Substitutions in a minibinder against Blastocystis ribosomal protein S19

The target is ribosomal protein S19 from Blastocystis, or possibly one domain of it.

Target sequence: MKNNYYDLILYQNILQNKKNLKTFKRNTIILPEFVDKIIYIYNGMQFRKIKITNQMIGTKIGQYCPTRKICKHKKN

Starting binder: SEMEELLKDLLKVHGPRFLRYFRREIRKGRASLRRMRAVFEFFENMYRENAEIVRNDPEIIRNFRKLRREYKKLVKELKKVEAAKAHQ

Computed backbone of the complex, before any changes:
């Protein structure tokens, strides 16, 4: 359970009601204060826009932004 | 420090808000123990990882203990609701 919430800057920005919320930390736990906020999560290639809903509270924000690369090596 | 102010705000203001949110979700039948526990563990980890700040601030200690006590009450309430649904 160590280090699962280390984007302290994101938490501070949300608690201070700031705009343009971004994170690189996929292990960030979603709090009730996040609801109805739009947060950009880096997936290793680009930021993905995620709007937080009530059902997402208590889950890791990275769960909604997969890092899986699209494999182009092999076709059907 | 910025961390000390964050920890104070998290425990004094946002902890009780988290409890109120989940109490409402329990009453609506939408609560999840896993999700509720994950949020409480966030507060607990912040508390434990900042022991030097906590040790020197009785208000932080008091507010965390209150949060933990109220959280334990919610866990018991959720388990009762889940048991009742299993028998319906």
């Amino acid at each position: 359970m160590k280090n699962n919430y280390y984007d302290l800057i994101l938490y501070q920005n949300i608690l201070q009601n700031k705009k343009n919320l971004k994170t690189f930390k996929r292990n960030t736990i979603i709090l009730p204060e996040f609801v109805d906020k739009i947060i950009y999560i880096y997936n290793g290639m680009q930021f993905r826009k995620i709007k937080i809903t009530n059902q997402m509270i208590g889950t890791k924000i990275g769960q909604y932004c997969p890092t899986r690369k699209i494999c182009k090596h092999k076709k059907n | 420090s910025e961390m000390e102010e964050l920890l104070k705000d998290l425990l004094k203001v946002h902890g009780p808000r988290f409890l109120r949110y989940f109490r409402r979700e329990i009453r609506k039948g939408r609560a999840s123990l896993r999700r509720m526990r994950a949020v409480f563990e966030f507060f607990e980890n912040m508390y434990r990882e900042n022991a030097e700040i906590v040790r020197n601030d009785p208000e932080i200690i008091r507010n965390f203990r209150k949060l933990r006590r109220e959280y334990k009450k919610l866990v018991k309430e959720l388990k009762k609701v889940e048991a009742a649904k299993a028998h319906q």

All structures and effects here come from computational prediction, not measurement, and real binding may differ.

1. L6→M + R17→L + Y21→K changes the binder's first helix. L6 rests against the target's Q12 and R17 against its E33, while Y21 touches the target's P32, N54 and I57 and hydrogen bonds to the N54 backbone. The variant is predicted to fall far short of the starting binder, which remains the working design. It has no reliable pose. Losing both an aromatic ring and a positive charge beside an acid could be costly, but the effects can't be separated.

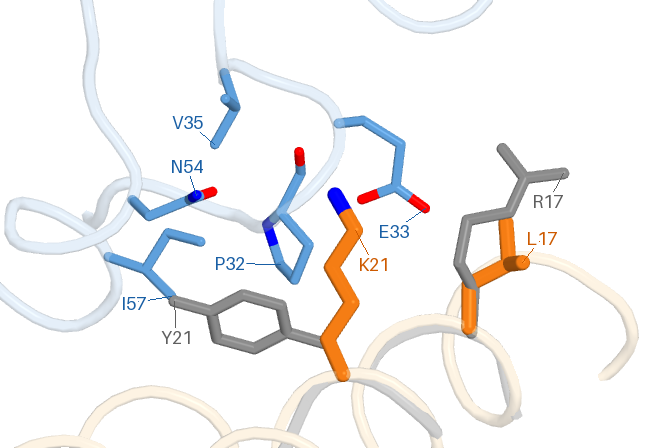
Y21→K and R17→L laid onto the earlier pose near target P32, E33, N54 and I57, with old side chains gray, new ones orange and target residues blue. The close-ups each come from a single predicted structure, whose polar contacts are dashed; the description keeps to bonds found in a majority of the models.

2. F18→V + R35→Q + V39→F involves both interface helices. F18 grazes the target's P32, R35 lies against its G58 and T59, and V39 lightly touches its I30, L31, I57 and G58. The modelled interface is much worse than the working design's, and no placement is convincing. Phenylalanine may be too large for position 39, though either other substitution could be responsible.

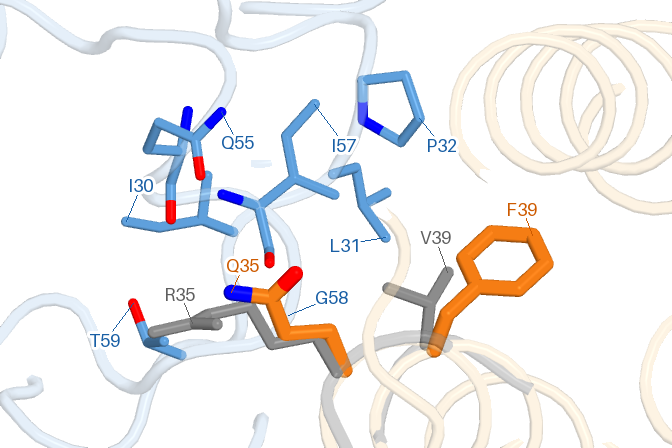
R35→Q and V39→F laid onto the earlier pose near target I30, L31 and I57 to T59.

3. In R35→E + E41→Q + M46→F, R35 again starts on the target's G58 and T59, E41 has no lasting contact, and M46 touches the target's L8. The computed call is unfavorable, and the pose is uncertain. Reversing the charge at 35 is a plausible cause, but it isn't isolated.

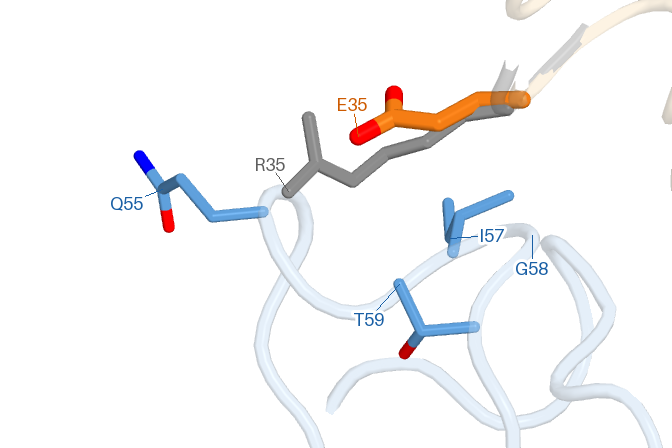
R35→E beside target Q55, I57, G58 and T59.

4. M3→G + F18→M + Y21→L replaces the methionine on the target's L8, the phenylalanine near its P32, and the tyrosine spanning its P32, N54 and I57. The prediction is a large loss of affinity, with no dependable pose. Two rings disappear and glycine tends to destabilize helices, so packing and fold could both suffer.

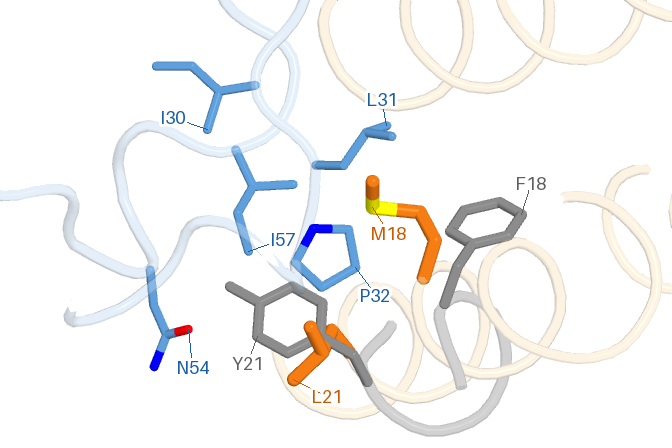
Y21→L and F18→M near target L31, P32, N54 and I57.

5. F22→L shrinks a first-helix residue that touches the target's I57. The substitution is expected to be about neutral for affinity, so the working design stays. L22 makes no persistent contact, and the binder's Y21 loses its hydrogen bond to the target's N54 backbone. Neither interaction seems essential.

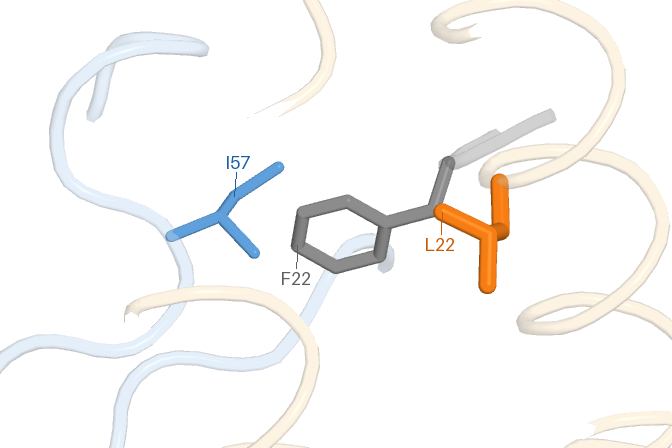
F22→L beside target I57.

6. F18→W enlarges the ring that only brushes the target's P32. Predicted binding goes down. W18 packs against the target's L31 and P32 and hydrogen bonds to its E33, and the binder's L6 gains target Y11. However, the binder's Y21 leaves target P32 and its F22 leaves target I57, so the indole may earn its contacts by displacing its neighbors.

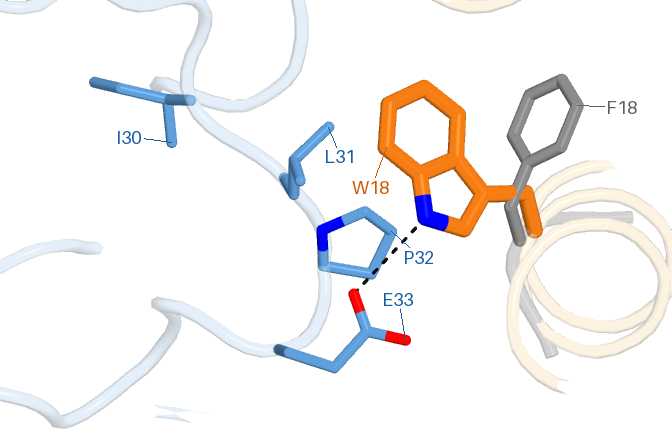
F18→W near target I30, L31, P32 and E33.

7. R35→I puts a branched hydrocarbon where arginine lies along the target's G58 and T59. In the model, this variant underperforms the working design. I35 touches the target's I57 instead, while the binder loses both Y21's backbone hydrogen bond and F22's contact. This target loop probably suits arginine's reach and hydrogen bond donors better than a short, greasy group.

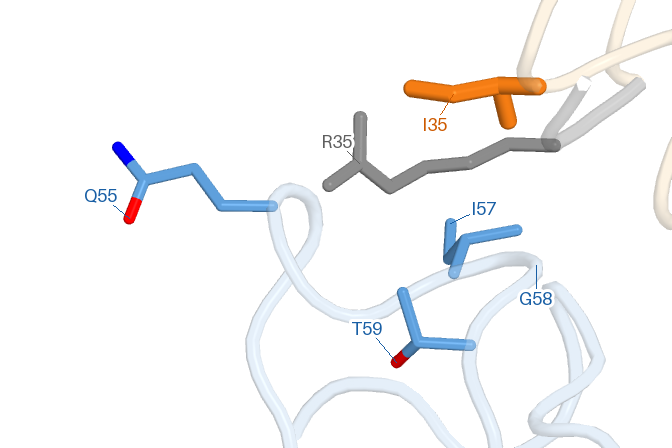
R35→I beside target Q55, I57, G58 and T59.

8. M46→F alone replaces the second-helix methionine on the target's L8. The predicted interface is about as good as the working design's, and the substitution isn't kept. F46 touches the same leucine, so either hydrophobic side chain seems to serve. That points to the other two substitutions in variant 3.

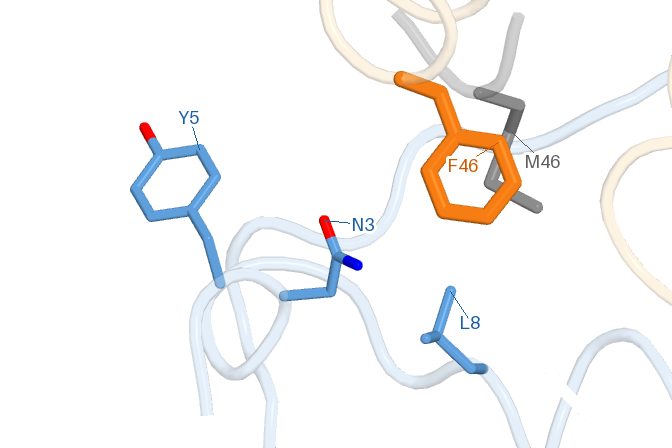
M46→F near target N3, Y5 and L8.

9. L6→W adds bulk where the binder meets the target's Q12. The computed verdict is neutral, leaving the working design unchanged. W6 spreads over the target's L8, Y11 and Q12. There appears to be room for a large ring, but no reward for it.

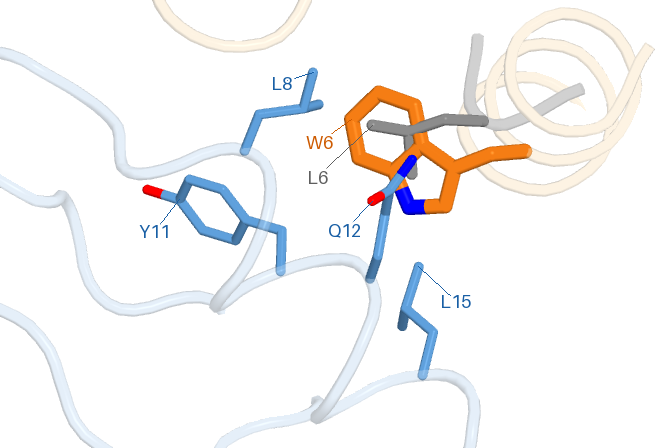
L6→W near target L8, Y11, Q12 and L15.

10. L10→Y + V39→W + F42→M changes a leucine skimming the target's L15, a valine loosely facing its I30, L31, I57 and G58, and a phenylalanine packed against its Y11 and L31. Predicted affinity drops sharply, and the binder finds no trustworthy pose. Crowding by the two new rings is possible, but this variant can't judge any one substitution.

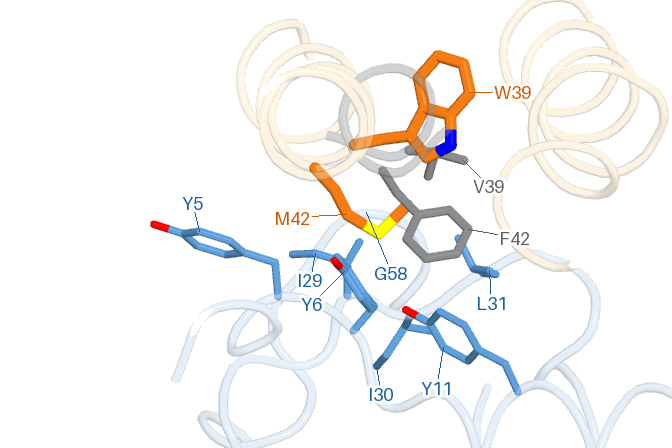
F42→M and V39→W near target Y5, Y6, Y11, I29, L31 and G58.

11. For E25→D + F42→L + N45→L, E25 starts without a stable contact, F42 sits on the target's Y11 and L31, and N45 on its Y5. The combination is expected to leave affinity about the same and isn't adopted. L42 reaches the target's Y5, Y6, Y11 and I29 but gives up L31, L45 stays on target Y5, and D25 remains unengaged. The binder's M3 shifts from target L8 to Y6, and its L6 gains target Y11. Gains and losses may cancel.

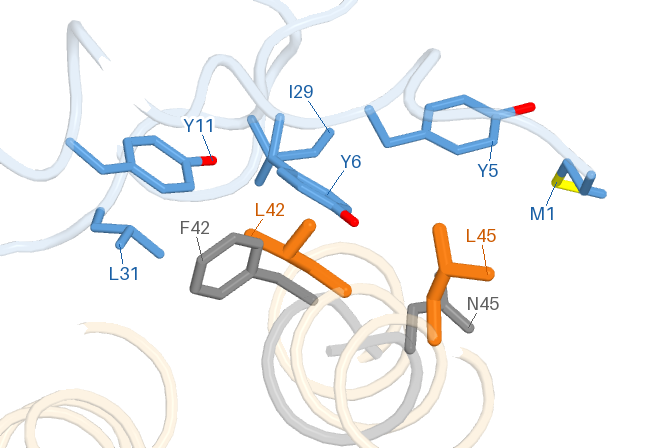
F42→L and N45→L near target Y5, Y6, Y11, I29 and L31.

12. F42→M alone replaces the second-helix ring on the target's Y11 and L31. Predicted binding rises sharply, and this becomes the working design. M42 keeps both contacts and adds the target's Y5, Y6 and I29. Its flexible, nonpolar chain probably fits among these tyrosines and aliphatic residues better than a rigid ring, and unlike leucine it retains target L31. The loss in variant 10 therefore likely involves L10→Y, V39→W or both.

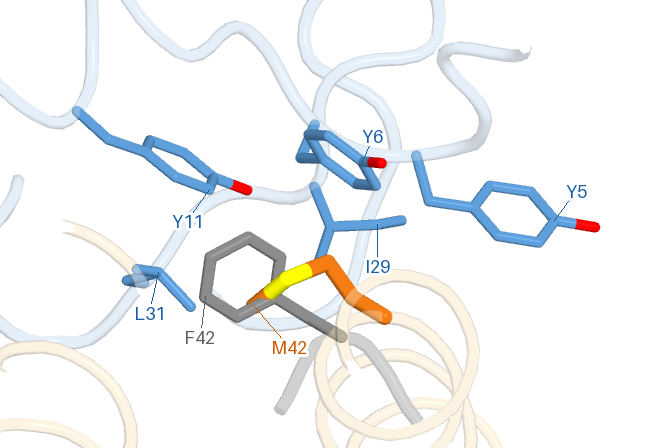
F42→M among target Y5, Y6, Y11, I29 and L31.

13. Next is L6→I + H14→R + M46→F. L6 now touches the target's L8, H14 contacts its L15 and hydrogen bonds to its E33, and M46 covers its Y6, L8 and Y11. The variant is predicted to bind far less well than the working design. R14 forms a salt bridge with target E33, hydrogen bonds to the target's Y11 backbone and packs widely, while I6 keeps its contact. F46 loses target Y11, and the binder's E49 stops packing against target Y6. These contacts don't readily explain so large a drop.

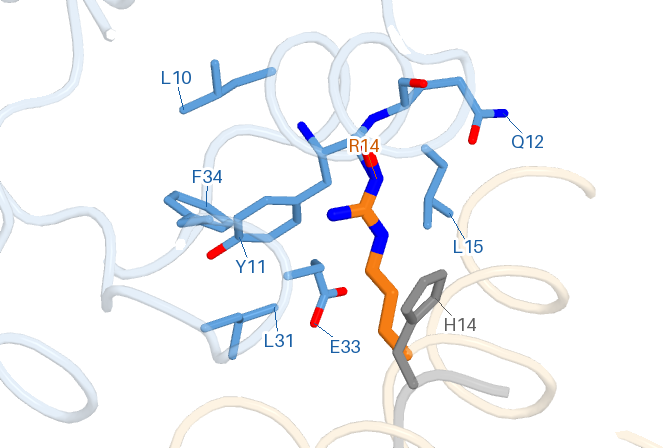
H14→R near target Y11, L15, L31 and E33.

14. V39→I adds one carbon to a second-helix residue that only skirts the target's I29, I30, L31, I57 and G58. The modelled interface is better, and the substitution joins the working design. I39 packs against the target's L31 and G58. The binder's R35 gains a hydrogen bond to the target's Q55 backbone, and its E49 shifts its packing from target Y6 to N4. Isoleucine seems to fill a small gap that the rings tried here may have overfilled.

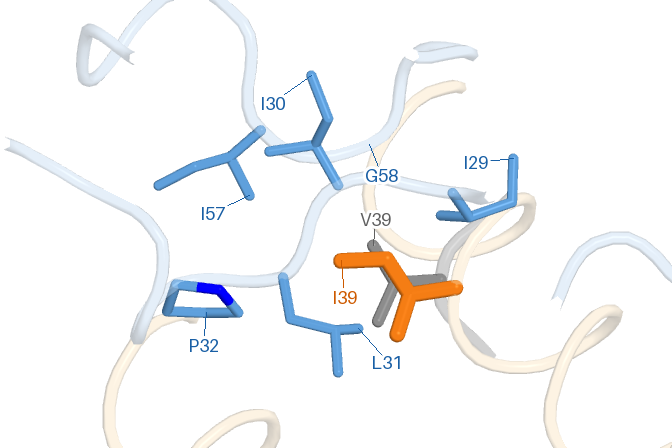
V39→I near target I29, I30, L31, I57 and G58.

15. In L10→V + E49→S + D57→S, L10 starts against the target's Y11, E49 touches its N4 and hydrogen bonds to its Y6, and the binder's D57 sits in a loop without steady contact. The computed call is favorable, and all three enter the working design. V10 touches the target's L8 and Y11, S49 hydrogen bonds to its N4, and the binder's S57 stays unengaged. The binder's N45 adds a hydrogen bond to the target's Y5 backbone and packing on Y6, its D9 gains target Q12, and its M3 leaves target L8. Smaller side chains may let the helices settle closer, but the credit can't be divided.

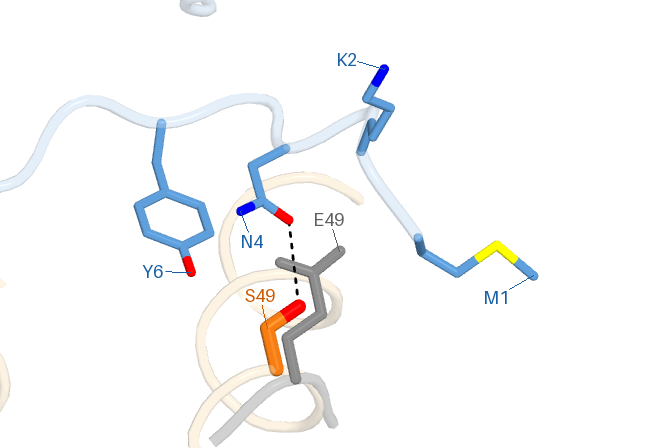
E49→S near target M1, K2, N4 and Y6.

16. L7→V + R17→H + M42→F alters the leucine on the target's L8, the arginine salt-bridged to its E33, and the methionine among its Y5, Y6, Y11, I29 and L31. The predicted result is a loss of affinity. V7 hardly reaches target L8, and H17 trades the salt bridge for a hydrogen bond and a contact with target P32. F42 gains target L8 but loses Y5 and Y6. The binder's D9 and V10 also lose packing, though its M3 gains some. This fits a preference for methionine at 42 without isolating it.

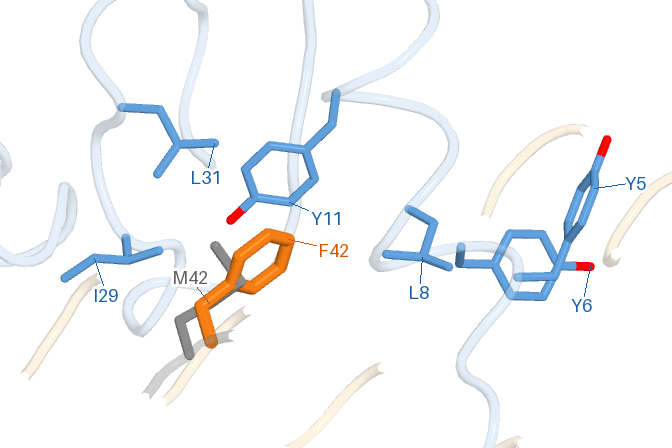
M42→F near target Y5, Y6, L8, Y11, I29 and L31.

17. M42→N puts a short amide in place of the methionine in that same target cluster. The substitution is expected to reduce affinity greatly. N42 hydrogen bonds to the target's Y11 and keeps its Y6 and I29, but loses Y5 and L31. The binder's N45 and S49 lose their hydrogen bonds and its L7 loses packing, despite gains at its H14 and M46. A polar contact probably can't repay the lost hydrophobic filling.

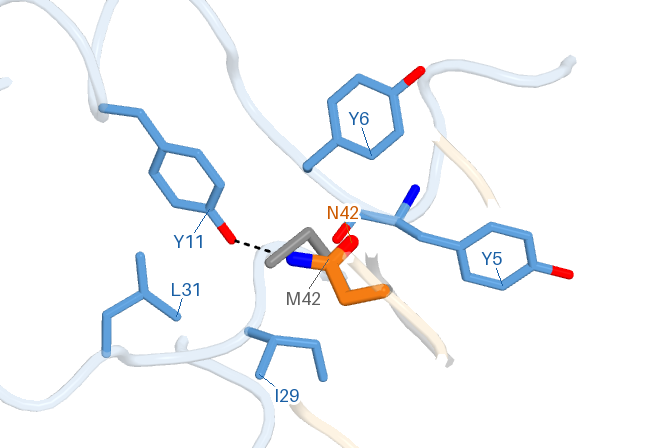
M42→N among target Y5, Y6, Y11, I29 and L31.

18. With F18→M + R35→K + M46→Y, F18 starts at the edge of the target's P32, R35 lies on its G58 and hydrogen bonds to its Q55 and I57 backbone, and M46 touches its Y6 and L8. Computed binding heads steeply downward. M18 has no lasting contact, K35 loses the bond to target I57, and Y46 adds one to the target's Y6 backbone. The binder's R17 salt bridge and the packing of its L7 and D9 disappear, although its H14 gains a bond to target E33. Lysine may bridge the loop less well than arginine, but all three substitutions could contribute.

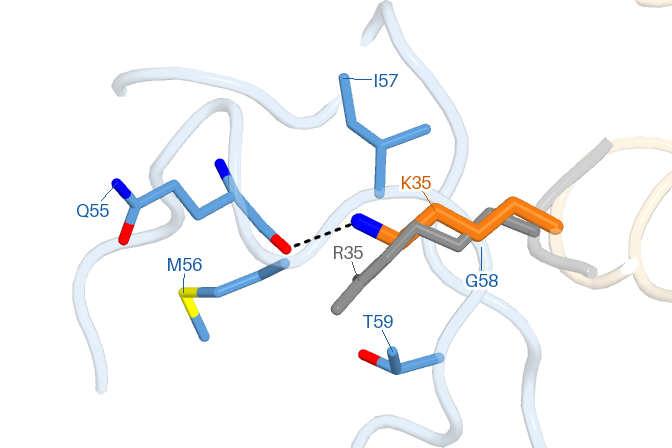
R35→K beside target Q55, M56, I57, G58 and T59.

19. L6→H makes the residue on the target's L8 and Q12 more polar. The variant is predicted to match the working design, which stays as it is. H6 keeps both contacts, and the binder's H14 gains a hydrogen bond to target E33. As with tryptophan, the position seems permissive.

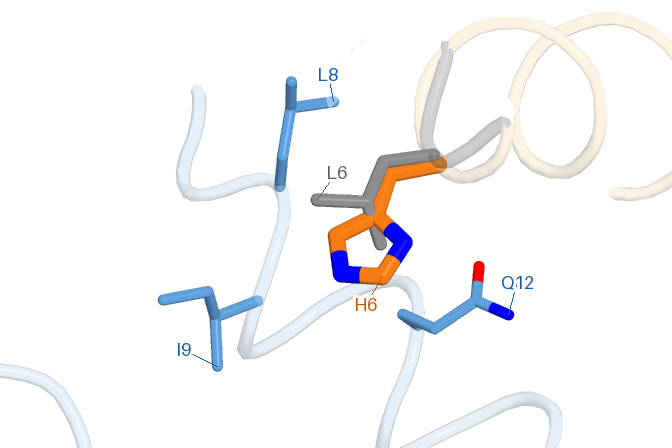
L6→H near target L8, I9 and Q12.

The best design overall is variant 15, carrying L10→V + V39→I + F42→M + E49→S + D57→S. It is predicted to bind far better than the starting binder, with a confidently modelled interface.

Final binder: SEMEELLKDVLKVHGPRFLRYFRREIRKGRASLRRMRAIFEMFENMYRSNAEIVRNSPEIIRNFRKLRREYKKLVKELKKVEAAKAHQ

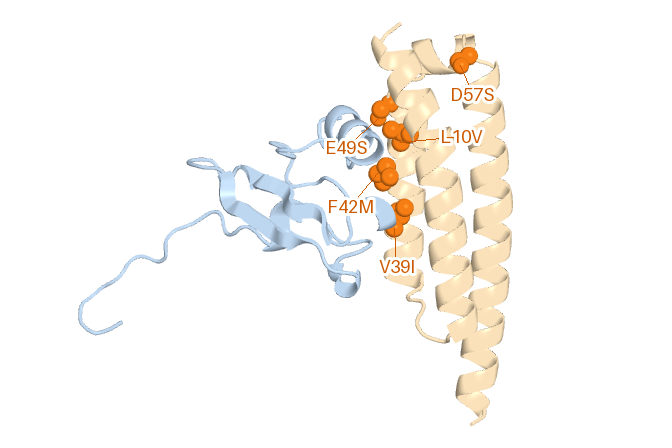
The final complex, with the target pale blue, the binder pale orange and side chains that differ from the start as orange spheres.

The predictions favor a close hydrophobic fit from the binder's second helix. Position 42 gives the clearest signal, with methionine spanning the target's Y5, Y6, Y11, I29 and L31. Position 39 favors isoleucine against the target's L31 and G58, and position 46 accepts methionine or, in the starting binder, phenylalanine on the target's L8.

Polar contacts flank this core. The predictions favor arginine at 35 along the target's Q55 to G58, and the best design uses N45, S49 and N50 to hydrogen bond to the target's Y5, N4 and Y6, respectively. On the first helix, it keeps L7 and V10 on the target's L8, H14 against its Y11 and L15, R17 paired with its E33, and Y21 on its P32 and I57, though none of these is tested alone. Binder positions 6 and 22 tolerate the single substitutions tried.

The predictions disfavor asparagine at 42, isoleucine at 35 and tryptophan at 18. Large rings at 10 or 39 and replacements of R17 or Y21 appear only in losing combinations, so they are suspect on weaker evidence. Extra contacts at one position are a poor guide, especially when neighboring residues lose theirs.